The starting design is an 82-residue minibinder that lays two helices and part of its beta structure against the immunity MXAN-0049 protein domain-containing protein from Aquimarina. All structures here are models, and every effect on binding is a computed estimate that no experiment has checked.

Target sequence: MTYYRIISPDEGKNIMMKRDSHREIHHTSGASIYEKKIELPFKIKMFAGEESGYDQYDPDFEGEYVQPTIEERLVDYYSESSLMTLALVNALKDTGVDNLQVFPVEIEDAFTGEVLNYKYALVNIIGLVSCVDLESSEHLPFGSGYYFHKIKIDEEKVKGLSMFRLAESHLEIIVNEKVAKVINSGKFTGIIAEPCN

Starting binder: MKKLKVKVLKPSPEAEELKEIVDFILKVYFNSESKEERKKARREFKSLLLNFGEEIDEDGKIKFDMEKLGDPDGEVIIEKED

Predicted starting complex, target first:
């Protein structure tokens, strides 16, 4: 079975979606938030703003910067903030993904304070799976785990999840072929599934 | 690579690991004959910046958040070459 690595492509101009720093969700605070459901005793607020300044460091940036409207820049997936449109969440669930924890969010324009009626959720993908064939993968040490340039999955170590995170690199999200076809259907922007093998 | 430079300002094992990763990605981007490999390298670079980058100041330098790597001692930045 072919497995796929989730990529958040940089095609198009993306608006930053940042959490209310006062009430942060600690997605990077350790593996425990990816191992079981968490409780959030507060309302999740996201701020839609200008670009992070990342585009000025894009080695392919050759054109004159033109600031788009927020609507022109919205995508279905923001990997850095773990946001998905409700359409993407529903498509994943309809495909059989059953390990998502979905939190409603309120989106605010970062500059005007206006509450924006966009249909997003913050999504916790629960499941750390130790399934990388390191000898067949291209990797470098990175903190307590690895940076992967190429990932080879050991199919026998995948425990029946269709969408999961790598125990070997917690930010890497892996899907099976069925889920990958939905992601790559052309209905969604800001997300693609790239074959691991 | 001629437009971007990664620097380790305070050495640590994790800072040297991150520099090696960034150097590898940028080397693929600037030297690979494969358009698809260059595009992949660009996406990997942007992913590192989005997950671990933090813009430091008005000079436009990006500092990597080494605390996410468990390294309070290391310091790694990206800056444009003049």
């Amino acid at each position: 079975m072919t497995y796929y690595r989730i990529i958040s492509p940089d095609e198009g101009k993306n608006i930053m979606m940042k959490r209310d720093s006062h009430r942060e969700i600690h997605h990077t605070s350790g593996a425990s938030i990816y191992e079981k459901k968490i409780e959030l005793p507060f309302k999740i607020k996201m701020f839609a703003g200008e670009e992070s300044g990342y585009d000025q460091y894009d080695p392919d940036f050759e054109g004159e910067y033109v600031q788009p409207t927020i609507e022109e820049r919205l995508v279905d997936y923001y990997s850095e903030s773990s946001l998905m449109t409700l359409a993407l969440v529903n498509a994943l669930k309809d495909t059989g993904v059953d390990n998502l924890q979905v939190f409603p969010v309120e989106i605010e324009d970062a500059f005007t304070g206006e509450v924006l009626n966009y249909k997003y959720a913050l999504v916790n993908i629960i499941g750390l799976v130790s399934c990388v064939d390191l000898e067949s993968s291209e990797h470098l040490p990175f903190g307590s785990g690895y940076y992967f340039h190429k990932i080879k999955i050991d199919e026998e170590k995948v425990k029946g999840l269709s969408m999961f995170r790598l125990a070997e690199s917690h930010l890497e999200i892996i899907v099976n072929e069925k889920v990958a076809k939905v992601i790559n259907s052309g209905k969604f922007t800001g997300i693609i599934a790239e074959p691991c093998n | 690579m001629k437009k971007l430079k990664v620097k380790v300002l305070k050495p640590s094992p994790e800072a040297e690991e991150l520099k090696e990763i960034v150097d590898f990605i940028l080397k693929v981007y600037f030297n690979s004959e494969s358009k698809e490999e260059r595009k992949k390298a660009r996406r990997e670079f942007k992913s590192l910046l989005l997950n671990f980058g933090e813009e430091i100041d008005e000079d436009g330098k990006i500092k990597f958040d080494m605390e996410k790597l468990g390294d309070p001692d290391g310091e790694v930045i990206i800056e444009k070459e003049d």

The binder's first helix runs along target residues L140, P141, F142, Y147 and H149, a largely nonpolar and aromatic surface. Its second helix forms salt bridges with the target's D10, D58 and E194, while its strands gather around the target's Y57. Each trial applies one or more binder mutations to the best design so far.

## Trial 1: Histidine for lysine

Binder K46, in the second helix, lies against target D10 and Y54. What does K46H do?

It is predicted to weaken binding and is dropped. Histidine still meets D10 but loses Y54, and binder R43 and L49 lose their packing against target P9 and Y54, respectively. A shorter, mostly uncharged side chain probably suits this acidic neighborhood less well.

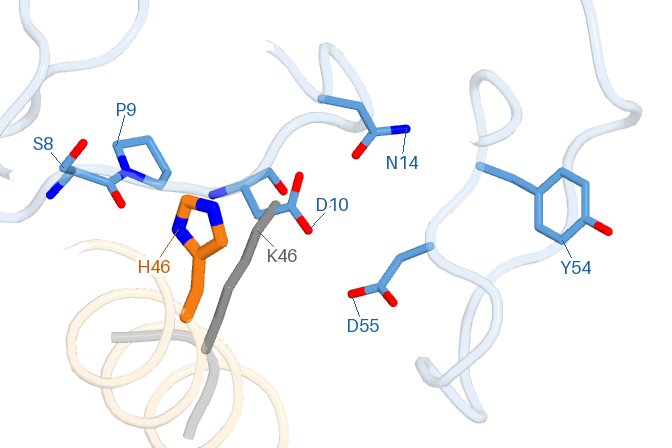
K46H near target D10, Y54 and D55, with the old side chain gray, the new one orange and target residues blue. Only one of the repeated predictions is pictured each time, with dashes for its possible hydrogen bonds; the text follows the consensus of the predictions, so the two can differ.

## Trial 2: Two glutamates in the first helix

Binder E14 only grazes target G143, while E17 rests on target P141 and hydrogen-bonds to the G143 backbone. How does E14H+E17L fare?

Computed binding drops sharply, and the variant cannot be placed reliably on the target. Leucine cannot make the side-chain hydrogen bond of E17, which is a plausible cause, but the two mutations are not separated here.

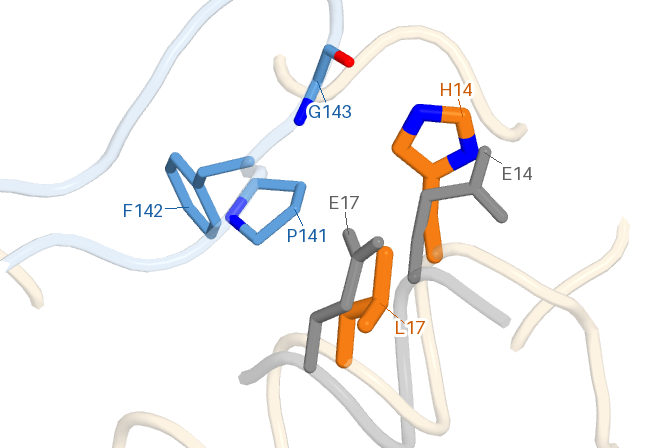
E14H+E17L beside target P141, F142 and G143.

## Trial 3: Leucine for tyrosine

Further along the first helix, binder Y29 touches target P59 and hydrogen-bonds to D60. What follows from Y29L?

The mutation is predicted to be neutral, so the starting design stays. Leucine keeps the P59 contact without the hydrogen bond, and binder K46 picks up a salt bridge to target D55. Nonpolar contact with the proline may be enough here.

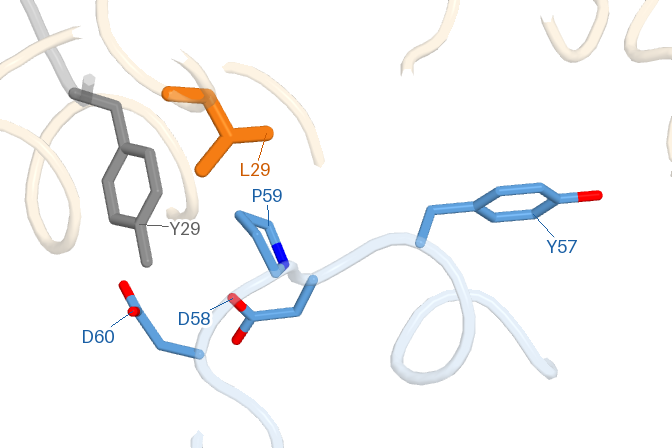
Y29L next to target P59 and D60.

## Trial 4: Three strands and a helix

In the binder's strands, L4 and I62 press against target Y57 and I78 brushes it, while F24 in the first helix meets target H149. What about L4D+F24I+I62H+I78M?

The set is predicted to destabilize the complex severely, and no dependable pose emerges. Putting charged and polar groups into the hydrophobic surroundings of Y57 may spoil that contact or the binder's fold, though no single mutation can be blamed.

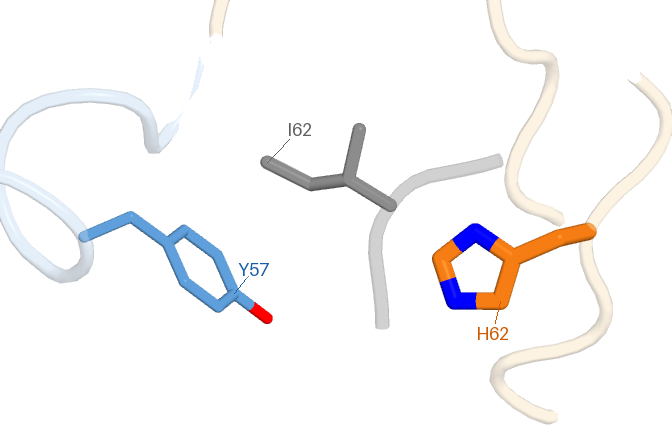
I62H beside target Y57, with the variant laid onto the earlier design's pose.

## Trial 5: Arginine for lysine

Return to binder K46 and its target neighbors D10 and Y54. How does K46R compare with the starting design?

Computed binding is about level, and lysine stays. Arginine keeps D10 and trades the Y54 contact for a salt bridge to target D55. Since histidine also loses Y54, length and positive charge seem to matter more here than touching that ring.

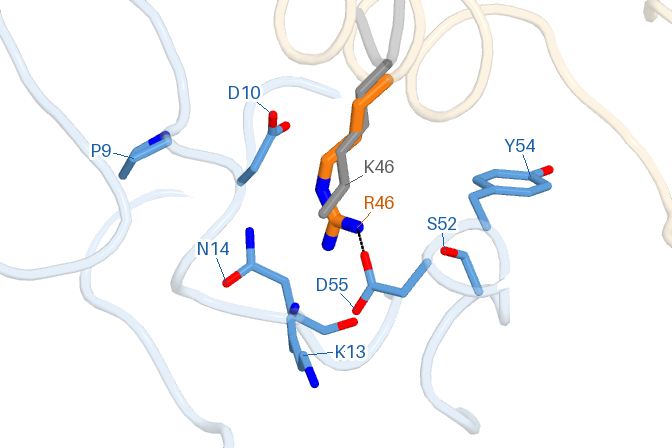
K46R among target D10, Y54 and D55.

## Trial 6: A ring in the first helix

Binder F24 leans on target H149. What happens when F24L removes its aromatic ring?

Little change is predicted, and the mutation is not kept. Leucine leaves H149 and only skims target L140, while binder Y29 and K46 gain polar contacts with target D58 and D55. The ring appears dispensable, perhaps because such adjustments compensate.

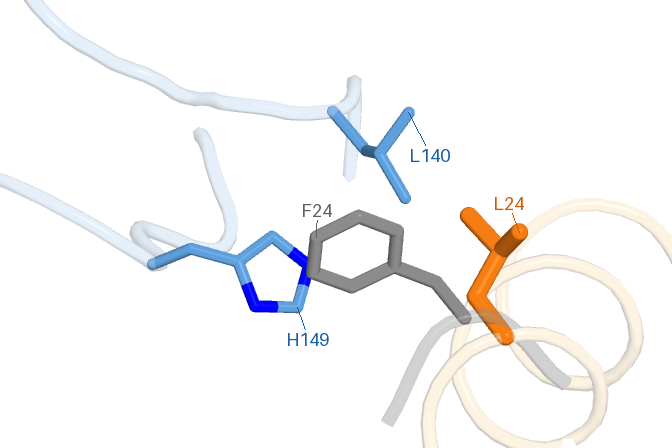
F24L with target L140 and H149.

## Trial 7: Glycine in the fourth strand

Binder K80 is one of the residues lying against target Y57. Does K80G, which removes its side chain, make a difference?

The predicted effect is negligible, so the starting design stands. Glycine hardly reaches Y57, but binder L4 and I62 still cover the ring, which probably makes the lysine a minor contributor.

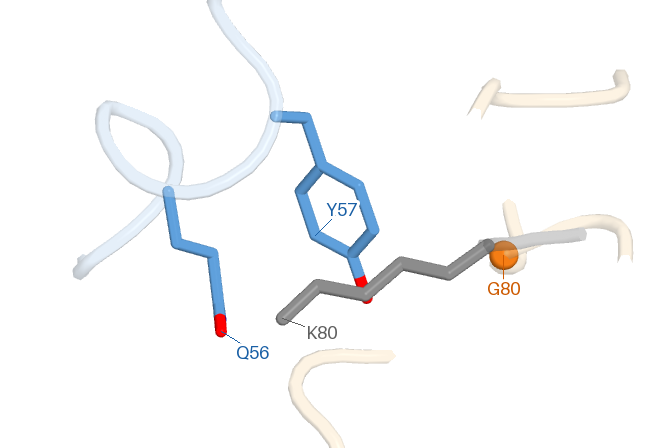
K80G near target Q56 and Y57.

## Trial 8: Leucine at position 14

Binder E14, in the first helix, makes only glancing contact with target G143. What should we expect from E14L?

It is predicted to strengthen binding, and this variant becomes the best design so far. Leucine settles against target F142, and binder K46 gains a salt bridge to target D55. The likely reason is that a hydrophobic side chain helps bury the phenylalanine, a job that charged glutamate does poorly.

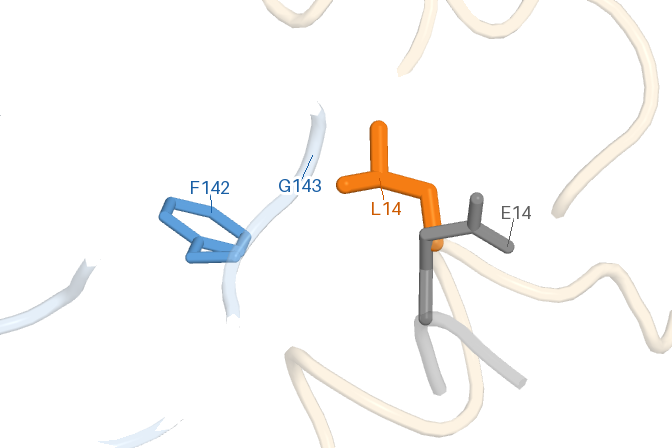
E14L beside target F142 and G143.

## Trial 9: Mutations across both helices

Binder L14 now touches target F142, E20 touches target L140, and Y29 touches target D58 and P59. Binder R43 lies on target I7 and pairs with E194. Where does L14G+E20D+Y29L+R43M lead?

Computed binding goes down, and the set is discarded. Glycine has no lasting target contact, aspartate scarcely reaches L140, and leucine keeps only P59. Methionine meets target I7 and P9 but forms no salt bridge. Losing the leucine on F142 is a reasonable suspect, especially as glycine also destabilizes helices, but the others may contribute.

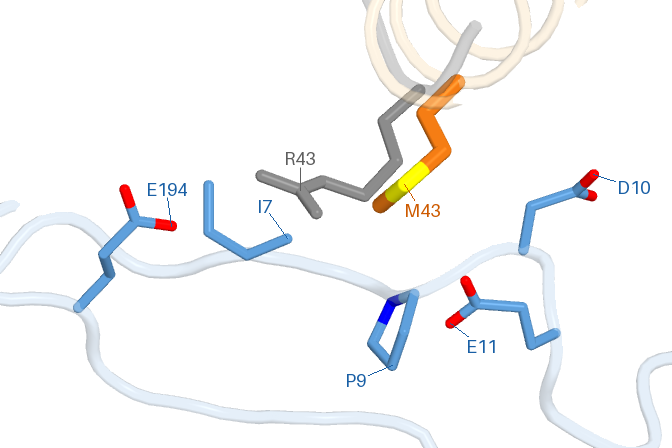
R43M among target I7, P9 and E194.

## Trial 10: One position in each helix

Binder I25 sits against target Y147, and K39 forms a salt bridge with target E11. What comes of I25L+K39Y?

The pair is predicted to be neutral and is left behind. Leucine just brushes Y147, and tyrosine finds no consistent partner. Meanwhile binder I56 gains contact with target Y54 and Y57, which may offset those losses.

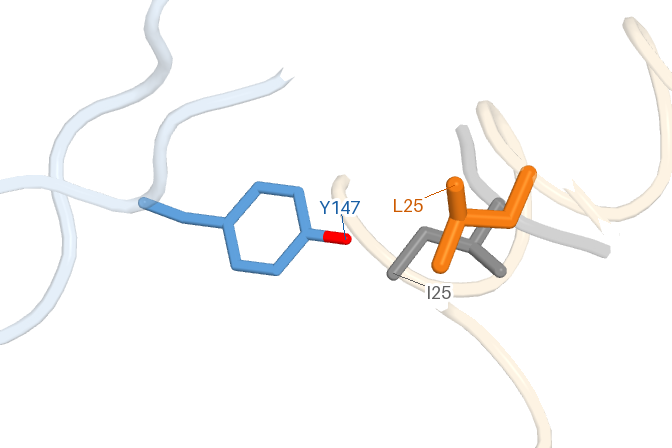
I25L next to target Y147.

## Trial 11: Around the target's aromatic residues

Binder L14 and L18 both contact target F142, and K80 contacts target Y57. In the second helix, binder E44 hydrogen-bonds to target Y147 and H149. How does L14P+L18M+E44L+K80G turn out?

The predicted effect is strongly negative, with no trustworthy placement of the binder. Proline could distort the first helix, and leucine cannot replace the hydrogen bonds of E44. K80G alone is predicted to be neutral in the starting design, so suspicion falls on the other three.

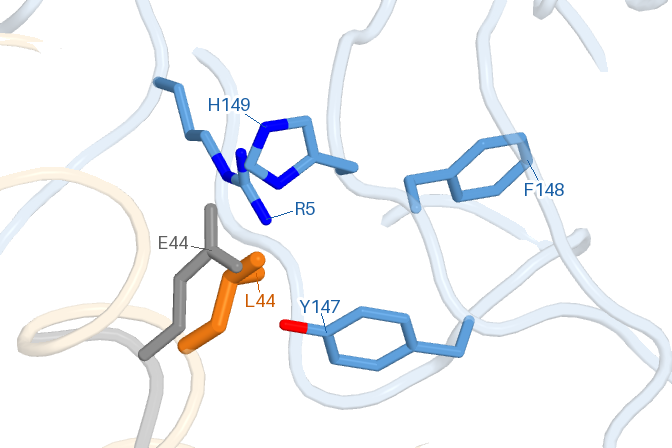
E44L near target Y147 and H149, with the variant laid onto the earlier design's pose.

## Trial 12: Alanine at position 20

Binder E20, in the first helix, rests against target L140. What does shortening it with E20A do?

Computed binding goes up, and E20A joins E14L in the best design so far. Alanine makes only faint contact with L140, while binder Y29 and R42 gain polar contacts with target D60. The local contacts do not explain the gain, though alanine may help by favoring the helix and removing a charge beside a nonpolar residue.

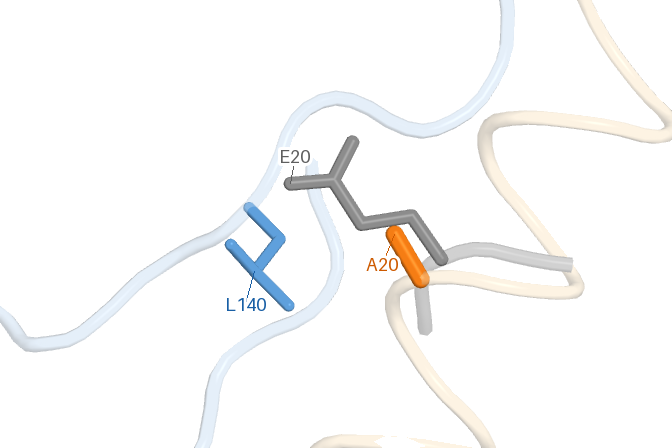
E20A beside target L140.

## Trial 13: Valine for arginine

Binder R43 reaches from the second helix to touch target I7 and form a salt bridge with E194. What is the effect of R43V?

Predicted binding hardly moves, so arginine stays. Valine lightly touches target I7, S8 and D10, and binder Y29 shifts its contacts from target D60 to Y57 and D58. The E194 salt bridge seems to add little, as is common for ion pairs that compete with water.

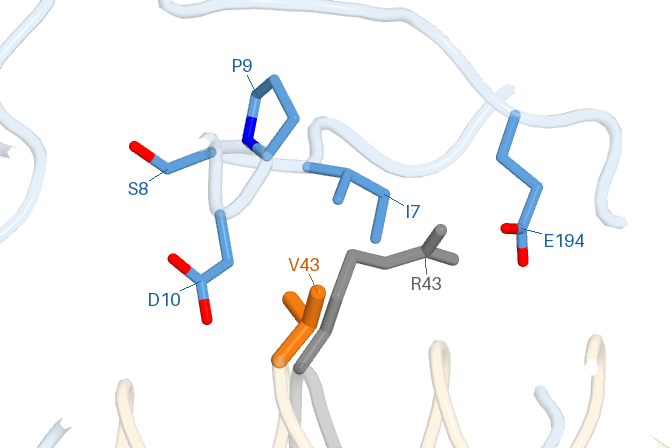
R43V among target I7, S8, D10 and E194.

## Trial 14: Two charged positions

Binder E17 lies on target P141 and F142 and hydrogen-bonds to the G143 backbone. Binder R42 forms salt bridges with target D10, D58 and D60. What happens with E17F+R42K?

The pair is predicted to be highly deleterious, leaving no reliable pose to inspect. Phenylalanine cannot supply the hydrogen bond, and lysine is less able than arginine to engage several carboxylates at once. Either loss, or both, could be responsible.

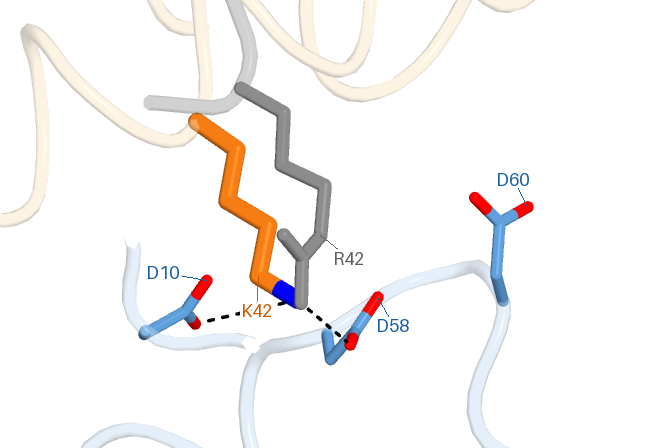
R42K with target D10, D58 and D60.

## Trial 15: Two branched side chains

Binder I21, in the first helix, contacts target L140, F142 and Y147. In the third strand, the backbone of binder K61 hydrogen-bonds to target Y57. How does I21V+K61I compare?

Computed binding stays much the same, and neither mutation is carried forward. Valine loses F142 but holds L140 and Y147, while isoleucine only grazes Y57. Binder L14 and L18 still cover F142, which may make the smaller side chain tolerable.

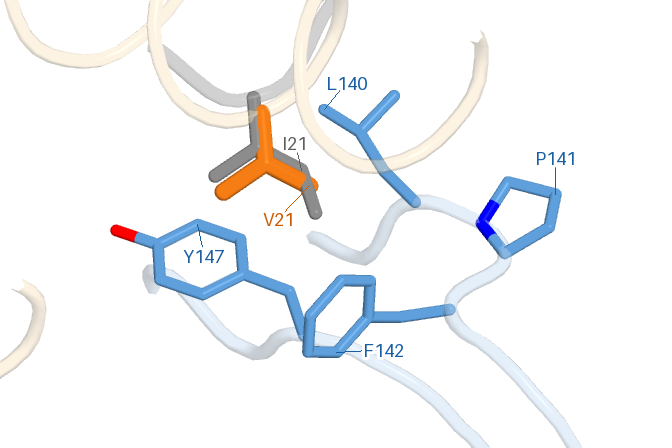
I21V among target L140, F142 and Y147.

## Trial 16: Positions 28 and 45

Binder V28, in the first helix, has no steady partner on the target, and F45, in the second, just skims target Y57 and P59. What does V28R+F45M bring?

The pair is predicted to stabilize the complex and enters the best design so far. Arginine only brushes target H149, and methionine makes no lasting target contact. Elsewhere, binder Y29 moves from target D60 to D58, and binder N51 meets target E80. Direct contacts offer no clear explanation, so the benefit may come from how the helices settle.

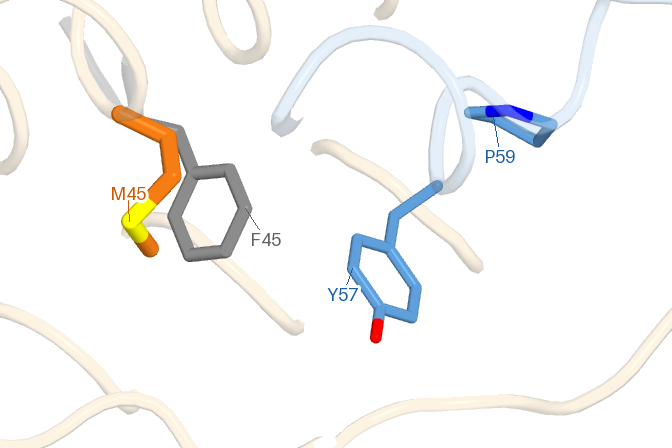
F45M near target Y57 and P59.

## Trial 17: Aliphatic replacements

Binder Y29 now lies along target Y57, D58 and P59, hydrogen-bonding to the backbone of the first two. Binder K40 touches target H149, F52 touches target L171, and the backbone of loop residue E54 bonds to target Y54. What about Y29L+K40I+F52L+E54A?

This combination is predicted to be beneficial and is kept. Binder L29 retains P59, I40 has no steady target contact, L52 switches to target F142, and A54 preserves the backbone bond. Leucine may suit F142, and removing a glutamate may ease repulsion near target D55, but no mutation can be credited individually.

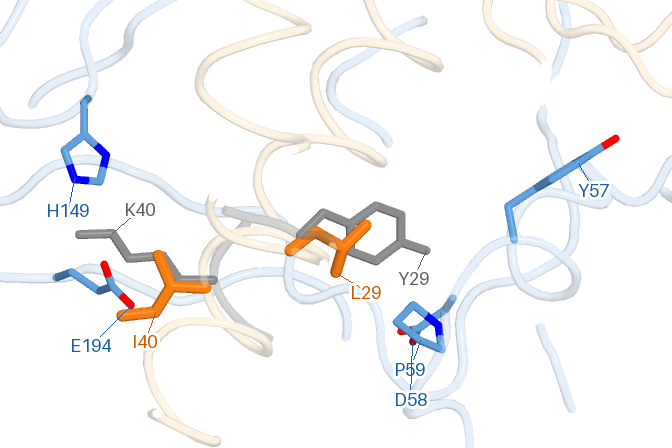
Y29L+K40I with target Y57, P59, H149 and E194.

## What the predictions favor

The best design overall carries E14L+E20A+V28R+Y29L+K40I+F45M+F52L+E54A. It is predicted to bind far better than the starting design, and its interface is modeled with confidence.

Final binder: MKKLKVKVLKPSPLAEELKAIVDFILKRLFNSESKEERKIARREMKSLLLNLGAEIDEDGKIKFDMEKLGDPDGEVIIEKED

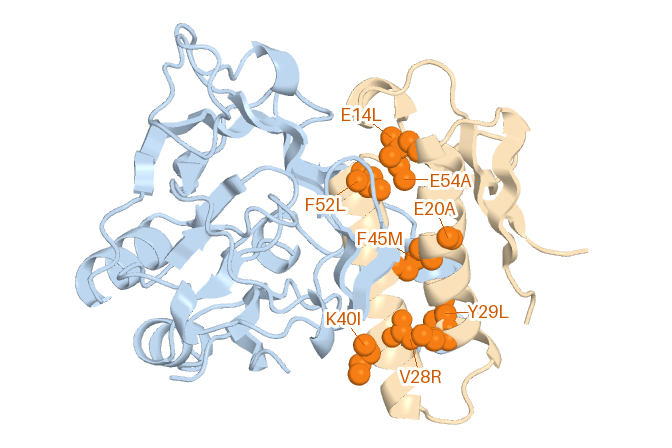
The whole final complex, with the target pale blue, the binder pale orange and side chains that differ from the start as orange spheres.

The predictions favor hydrophobic cover for the target's aromatic residues. Binder leucines 14, 18 and 52 join I21 around target F142, and binder I21 and I25 meet target Y147. Binder L4, I56 and I62 surround target Y57, while L49 and L50 cover target Y54. The clearest single-mutation evidence supports leucine at binder position 14 and a small, uncharged alanine at 20.

Among polar contacts, the predictions favor keeping binder E17 for the target's G143 backbone, E44 for target Y147 and H149, and R42 for target D10 and D58. Every variant that replaces one of these has far lower computed binding, although each also carries other mutations. Binder position 46 appears to prefer a long, positive side chain, whereas positions 24, 29, 43 and 80 each tolerate a smaller one.

The changes to avoid, on these predictions, are histidine at binder position 46 and, less certainly because they come in combinations, glycine or proline at 14, polar replacements for the hydrophobic residues around target Y57, and nonpolar replacements for the binder's hydrogen-bonding glutamates.